The binder covered a largely acidic surface of dTDP-4-dehydrorhamnose 3,5-epimerase, made up of a strand and loop near the N-terminus, a turn in the middle of the chain and loops toward the C-terminus. It was a 67-residue minibinder with two helices and a short N-terminal loop.

Target sequence: MDRGFEETEIDGVALVHTPVYRDERGRLQMIHDQDLFESAGRDVSFQRTLYSRSDRRVLRGLHIQTEPYTEAKLVSCLHGEIFDVAVDLRRGSETYGDAVTVRLSGDGTASLFIPRGFAHGFVALADDSVVHYMSDNEYAPDHASGVHWADHSVGIDWPVTDPVVAERDEKLGSLAAFTERHR

Starting binder: NLYISDEEYFEAIMTRIRRLQRRLEREQERAREEGATELSKKKIRFVEKQLASALARLIAFLLWMKQ

Here is the predicted structure of the unmutated complex.
Amino acid sequence: MDRGFEETEIDGVALVHTPVYRDERGRLQMIHDQDLFESAGRDVSFQRTLYSRSDRRVLRGLHIQTEPYTEAKLVSCLHGEIFDVAVDLRRGSETYGDAVTVRLSGDGTASLFIPRGFAHGFVALADDSVVHYMSDNEYAPDHASGVHWADHSVGIDWPVTDPVVAERDEKLGSLAAFTERHR
Amino acid sequence: NLYISDEEYFEAIMTRIRRLQRRLEREQERAREEGATELSKKKIRFVEKQLASALARLIAFLLWMKQ
């Protein structure tokens, strides 16, 4: 797929393909195309971008901002490779607690679009992995929440057994705890 | 959070299995009623794979419990 949305197994989560131009100097890729989103009927207005740089085995997540600061994201890998994860935490969803997992790389053409109501995380599969994020809402640390990356009821099959994880992320609770707290 | 009891671990695995079983049933029913599509087949194959993984974890846990 050269350009467009590729549906995943969870409604709302899609791989977004954008044009890539290559020659002997390297590569140029459009990361975000507002016209593409509008033509697909996806009404998003990304407000901020940021990137992270992570070495192999670094895991970040699983993070969500809760109401009223829910956010959609477009996640891209600009260099290296990541195992990217979105967990459905939308109240009443038929796929609540299920995850989409995908590999994104600097050599690929796809980004992952994650709608509001999902927790996001990844593990870097290469040193110096660069992850670019776009978000359609403001940063709201008082509404930052999440689910532990190793939660057994979500059951993510991480391809790394002993990841490097920040203390803050290791203190995140279970899916059950999240569910109870955010009824 | 890594310090959960055997009972809590078992219940987490069973919660996931039950959820995946219900999802598989819904996806199969939808495919029967509306006709199978490439997306519906993709969803069914994905859920079957996830359920197999969850069952493998349950089996490994039960074998560990018997030692």

All structures and binding effects described here were predicted by computer, and none was measured.

The binder's first helix ran from target H152 and S153 past D98 to E94, while its second faced target E6, E7, E9, D11 and D157. Each variant was made from and compared with the parent, meaning the best design so far.

## Variant 1

With L2W, R16Y and R57H, the modelled interface deteriorated sharply, and the binder could not be placed reliably. In the parent, binder R16 had hydrogen-bonded to the backbone of target V154 and G155, and binder R57 had formed a salt bridge with target D157. Replacing both arginines probably weakened the hold on this loop, although the bulky tryptophan near target H148 may also have mattered.

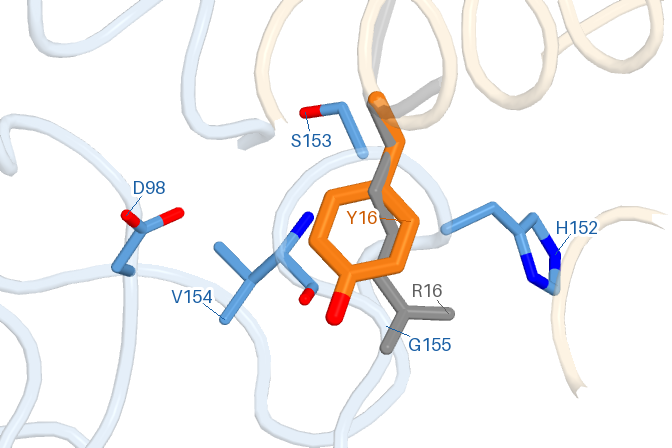
R16Y, overlaid on the parent's pose near target H152 to G155, with the old side chain gray, the new one orange and target residues blue. These views use one predicted model apiece and draw its polar contacts as dashes; the discussion ignores those that don't recur across predictions.

## Variant 2

A12S, R30E and R57F were predicted to be very damaging. The serine hydrogen-bonded to the backbone of target S153 and the phenylalanine lay against target H152, but the salt bridges to target E94 and D157 disappeared. The new contacts apparently could not make up for removing positive charge from an acidic interface. The starting design remained the parent.

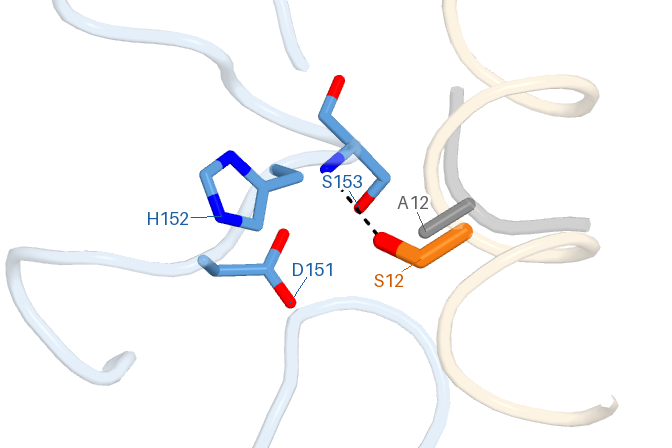
A12S beside target D151, H152 and S153.

## Variant 3

Combining T15G, L20F and R23D gave what was expected to be a far weaker binder, with no dependable pose. Binder R23 had linked the backbone of target E9 to the charged side chain of target D98, where an aspartate would probably be repelled. Glycine could also have loosened the first helix, and phenylalanine added bulk where leucine had only grazed target D98.

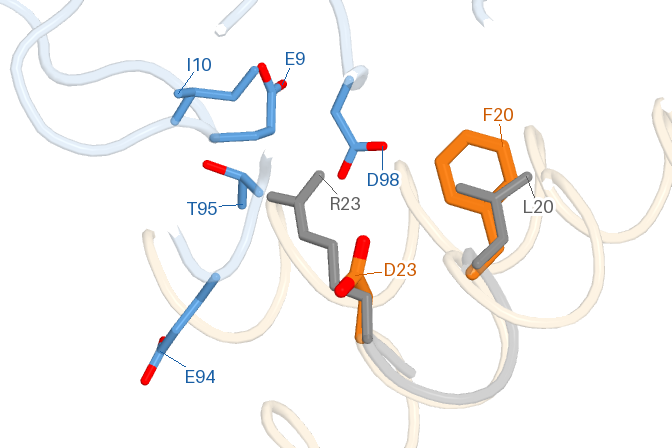
R23D and L20F near target E9, T95 and D98.

## Variant 4

A12I, R23H and F46Y made the modelled interface much worse and left the binder's position uncertain. Histidine is shorter than arginine and mostly neutral, so it was a doubtful partner for target D98. Isoleucine may have crowded target H152 and S153, while the tyrosine added a hydroxyl to the ring that had rested on target E9.

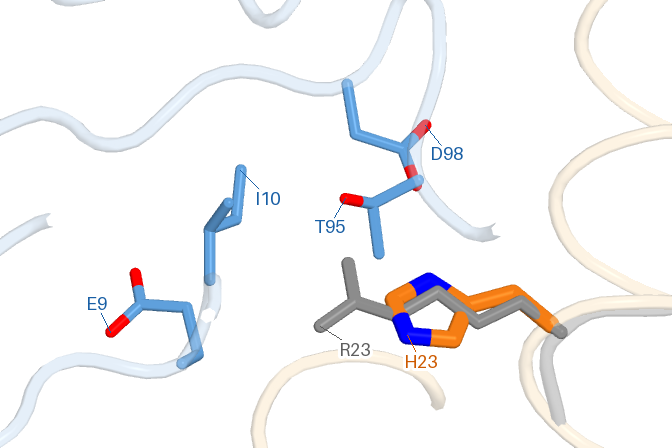
R23H, overlaid on the parent's pose near target E9, T95 and D98.

## Variant 5

The set Y9F, R19H and R30L was predicted to be highly damaging. Binder R19 had paired with target D98 and hydrogen-bonded to the backbone of target Y96, G97 and S153, whereas histidine made only a hydrogen bond to that aspartate. Binder R16 shifted to pair with target D98, letting go of target G155. The phenylalanine still touched target H152, but the leucine abandoned target E94. Losing the arginines was the likeliest cause.

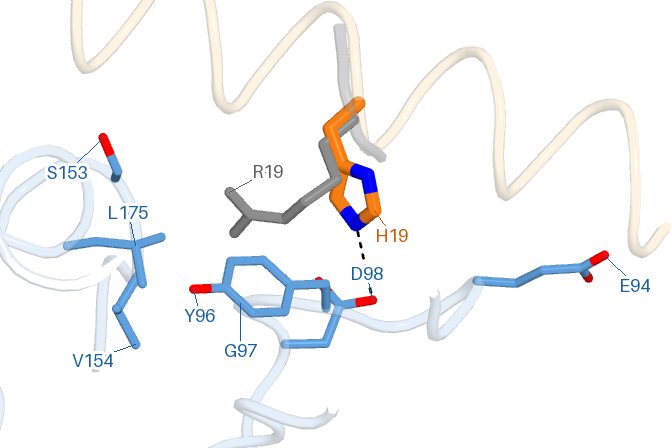
R19H among target Y96, G97, D98 and S153.

## Variant 6

After R19E, R23Y and R26G, a much weaker binder was expected, and no trustworthy complex emerged. These changes stripped successive turns of the first helix of the arginines that had paired with target D98 and E94. They also put a negative charge near that aspartate, probably turning attraction into repulsion.

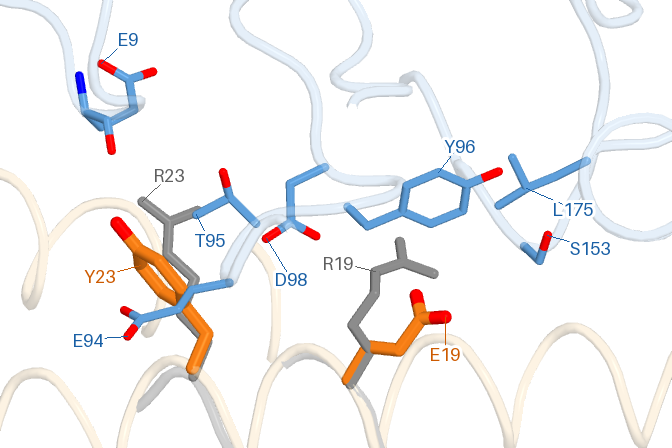
R19E and R23Y, overlaid on the parent's pose near target E94, Y96 and D98.

## Variant 7

The modelled interface deteriorated severely with R19H, R23E and K42L, leaving the pose unresolved. Again both arginines at target D98 were gone. On the second helix, leucine could provide neither the lysine's salt bridge to target E6 nor its hydrogen bond to the backbone of target E7, so both helices probably lost anchors.

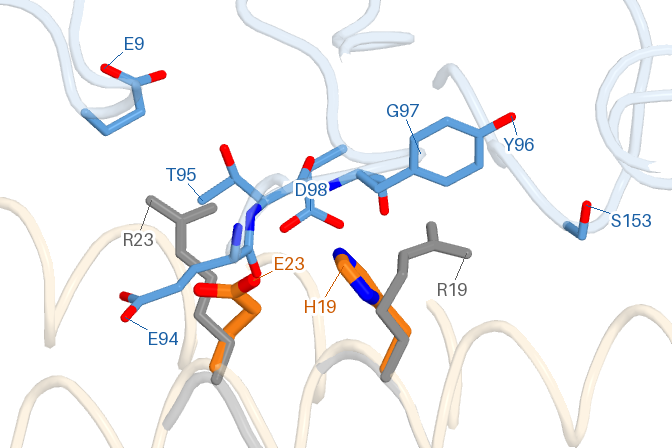
R19H and R23E, overlaid on the parent's pose near target E9, G97 and D98.

## Variant 8

R19Y, L39K and F46I were also predicted to do great damage, with no settled placement. Binder L39 and F46 had rested against target E7 and E9. The loss of binder R19 was the stronger suspect, since a tyrosine can neither form a salt bridge nor donate several hydrogen bonds at once. The parent was still the starting design.

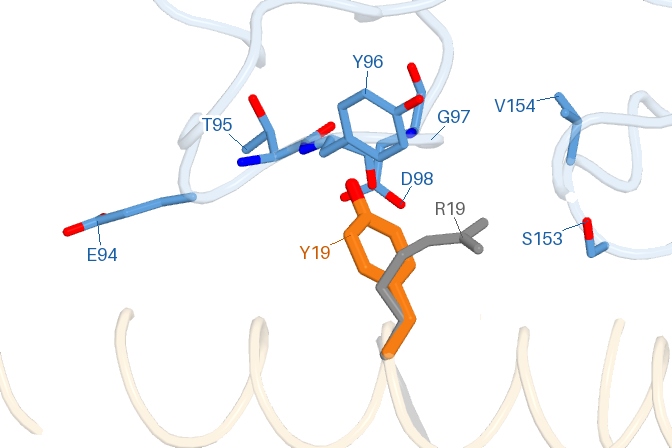
R19Y, overlaid on the parent's pose near target Y96, G97, D98 and S153.

## Variant 9

With L2Y, Y9E and T15A, the modelled interface improved, and this variant became the parent. Leucine in the binder's N-terminal loop had only brushed target H148. Tyrosine lay against target H148, D151 and S174 and hydrogen-bonded to that aspartate, a plausible benefit of a broad ring with a polar tip. The binder's new glutamate kept contact with target H152, while the alanine gave up target S153. No change could be credited alone.

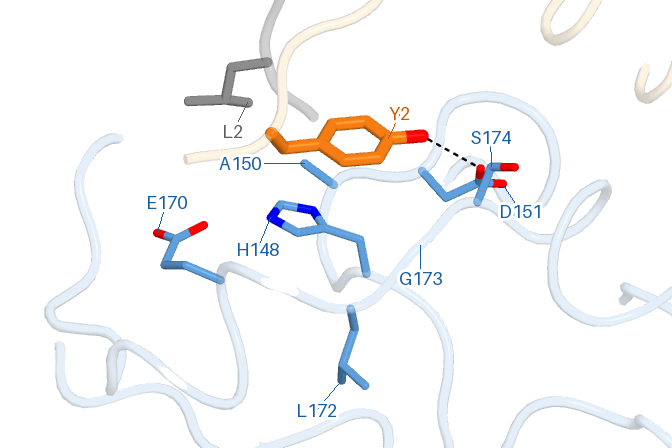
L2Y near target H148, D151 and S174.

## Variant 10

R16Q, R30K and W64R were predicted to be advantageous and were carried forward in a new parent. Glutamine touched target S153 and kept the backbone hydrogen bond to target V154, but released G155. Binder R57 moved its backbone hydrogen bond from target I156 to G155. Lysine preserved the salt bridge to target E94, and binder position 64 made no lasting contact before or after. These contacts did not clearly explain the gain.

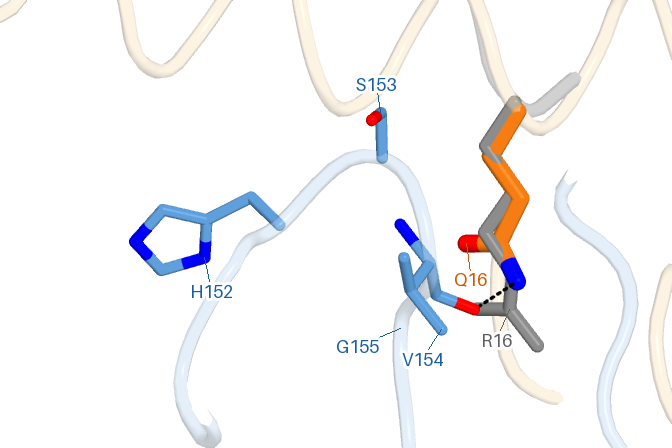
R16Q beside target S153, V154 and G155.

## Variant 11

Y2Q, I13R and R57K were predicted to be tolerated, with no clear gain, so the parent was kept. Glutamine lost the tyrosine's contacts and only grazed target E170. The new arginine hydrogen-bonded to target H152, possibly compensating. Lysine retained the bonds to target G155 and D157, suggesting that either basic residue could serve there.

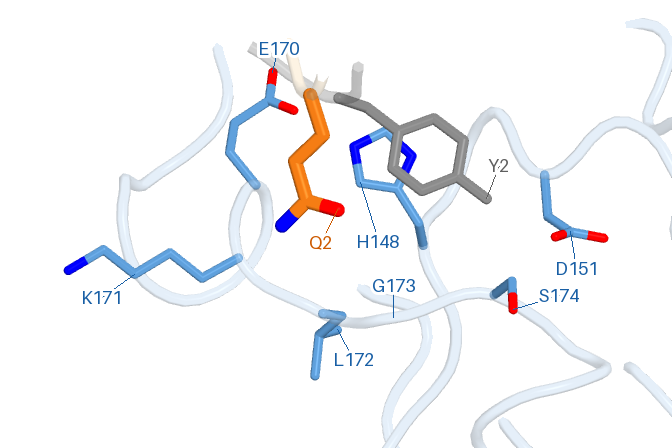
Y2Q near target H148, D151, E170 and S174.

## Variant 12

The variant carrying E9K, L20V and K42E was expected to be a far weaker binder. The new lysine still touched target H152, and the valine lost only a marginal contact with target D98. The glutamate, however, let go of target E6 and E7, and neighboring binder K43 lost target E9 and D11. Charge repulsion probably pushed this part of the second helix off the acidic strand.

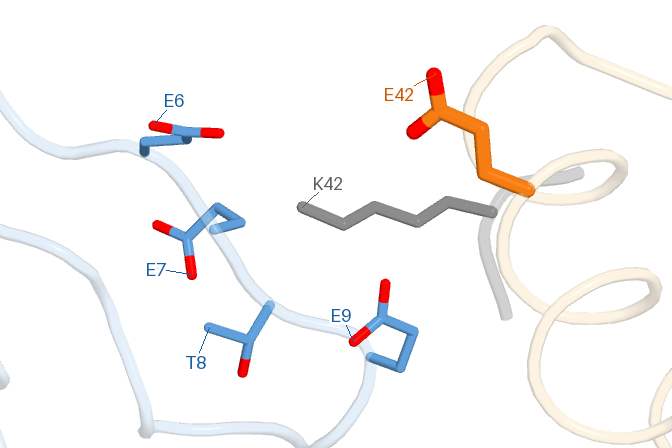
K42E near target E6, E7 and E9.

## Variant 13

R23I, K42R and F46K caused the modelled interface to deteriorate greatly, and the binder adopted a different pose. Neither the isoleucine nor the new arginine held the target steadily, and the lysine reached the backbone of target G155 instead of target E9. Removing binder R23, which had joined separate target segments, may have freed the binder to move.

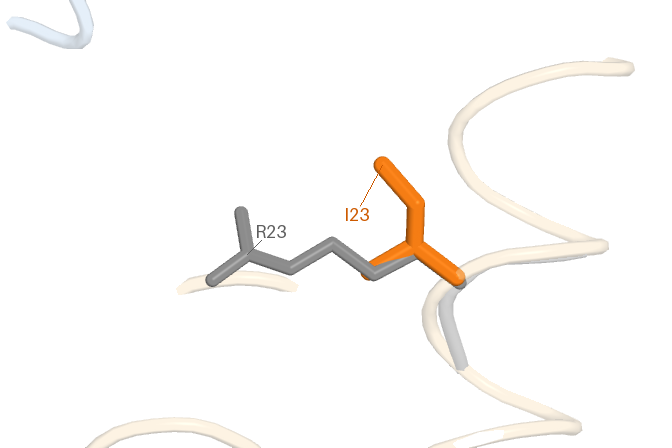
R23I, with the parent laid onto the new pose and no target residue near enough to be drawn.

## Variant 14

Heavy damage was predicted for R19Y, L20Y and F46E, and no credible pose was found. The hydrogen-bonding arginine was again replaced, this time with a second bulky ring alongside, near target D98. On the other helix, a glutamate would have faced target E9, a likely source of repulsion.

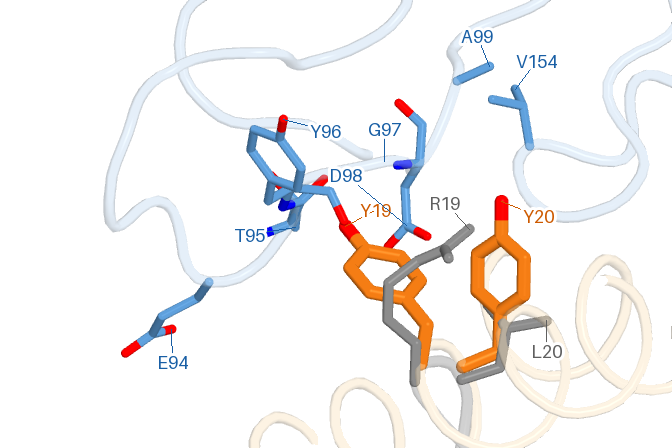
R19Y and L20Y, overlaid on the parent's pose near target Y96, G97 and D98.

## Variant 15

A12K, Q16E and L20V produced a much poorer modelled interface in a different pose. The lysine now paired with target E81 and approached the like charge of target R56, the glutamate touched target R103, and the valine had no stable partner. A long lysine may not have fitted against target H152 and S153, and glutamate could not donate glutamine's hydrogen bond to the target V154 backbone.

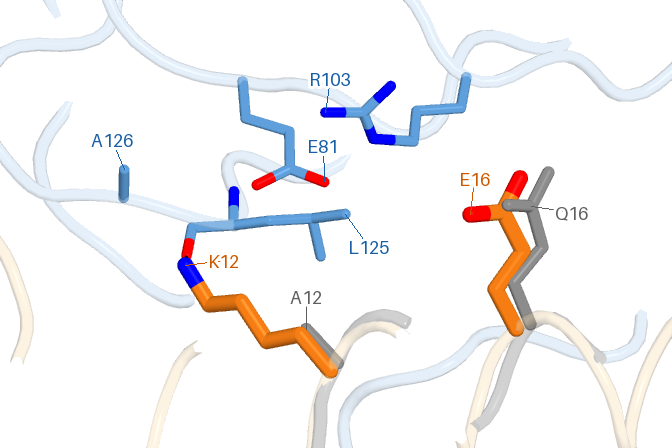
A12K and Q16E near target E81, R103 and L125, with the parent laid onto the new pose.

## Variant 16

I4A, K42R and F46I left the modelled interface about the same, and were not carried forward. Alanine lost a faint contact with target H152, isoleucine still rested on target E9, and arginine kept the hydrogen bond to target E7 but not the salt bridge to E6. Binder K43 also lost target D11, while new hydrogen bonds from binder Y3 to target D151 and H152 may have compensated. This tolerance suggested that the changes at binder positions 19 and 23 had been the main problems in variants 8 and 13.

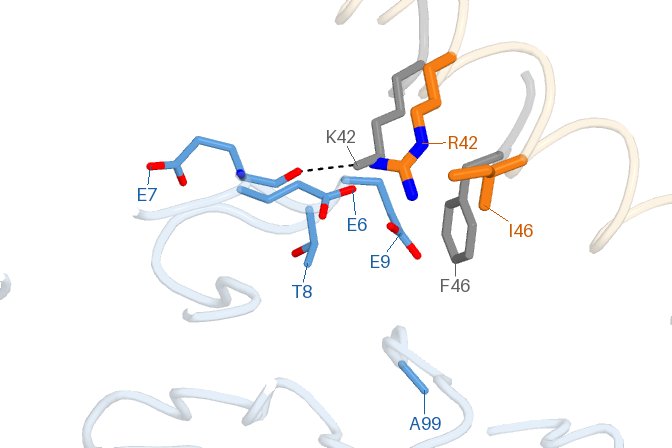
K42R and F46I near target E6, E7 and E9.

## Variant 17

With Y2L, S5T and E9Y, a weaker binder was expected. Leucine touched target H148 but lost target D151 and S174, tyrosine kept contact with target H152, and threonine stayed clear of the target. Binder R57 also lost target G155 and D157. Undoing two changes from variant 9 supported their joint value, but did not isolate either.

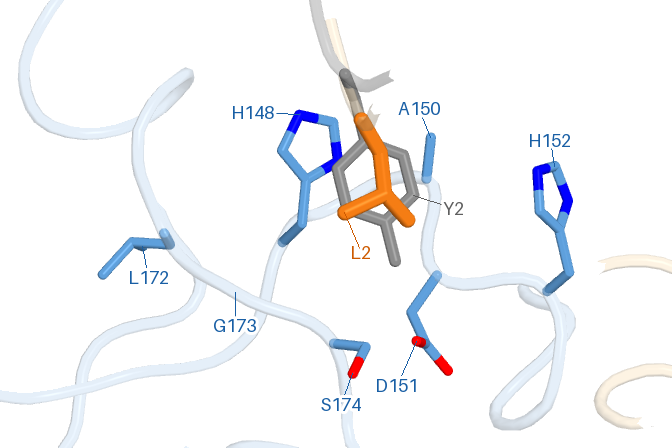
Y2L near target H148, D151 and S174.

## What the target wants

The best design was variant 10, expected to bind more strongly than the start, with a confidently modelled interface. It carried L2Y, Y9E, T15A, R16Q, R30K and W64R.

Final binder: NYYISDEEEFEAIMAQIRRLQRRLEREQEKAREEGATELSKKKIRFVEKQLASALARLIAFLLRMKQ

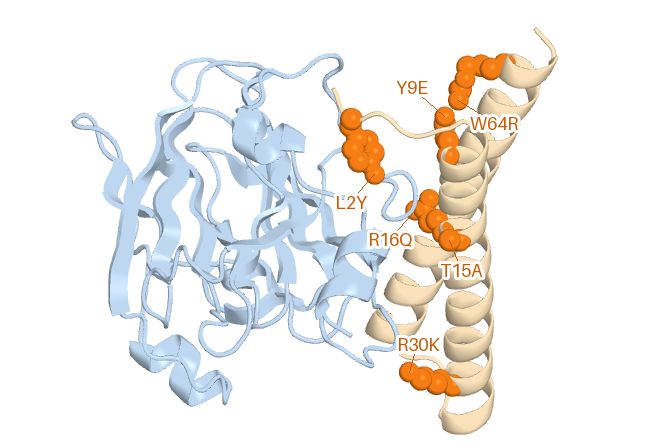
The final complex, with the target pale blue, the binder pale orange and side chains that differ from the start as orange spheres.

The predictions favor arginines at binder positions 19 and 23, pairing with target D98 and hydrogen-bonding to the target backbone. Every variant that replaced either fared far worse, although always alongside other changes. They also favor basic side chains at binder positions 30, 42 and 57, facing target E94, E6 and E7, and D157 respectively, with some freedom between lysine and arginine.

Around the target's H148 to G155 stretch, the preferred combination is a tyrosine at binder position 2, glutamate at 9, alanine at 12 and a hydrogen-bond donor such as glutamine at 16, though the tyrosine appears replaceable. Binder position 46 accepts phenylalanine or isoleucine against target E9. The predictions argue against acidic residues facing the target's carboxylates, bulky ones at binder position 12, and trading the central arginines for aromatic, hydrophobic or shorter side chains.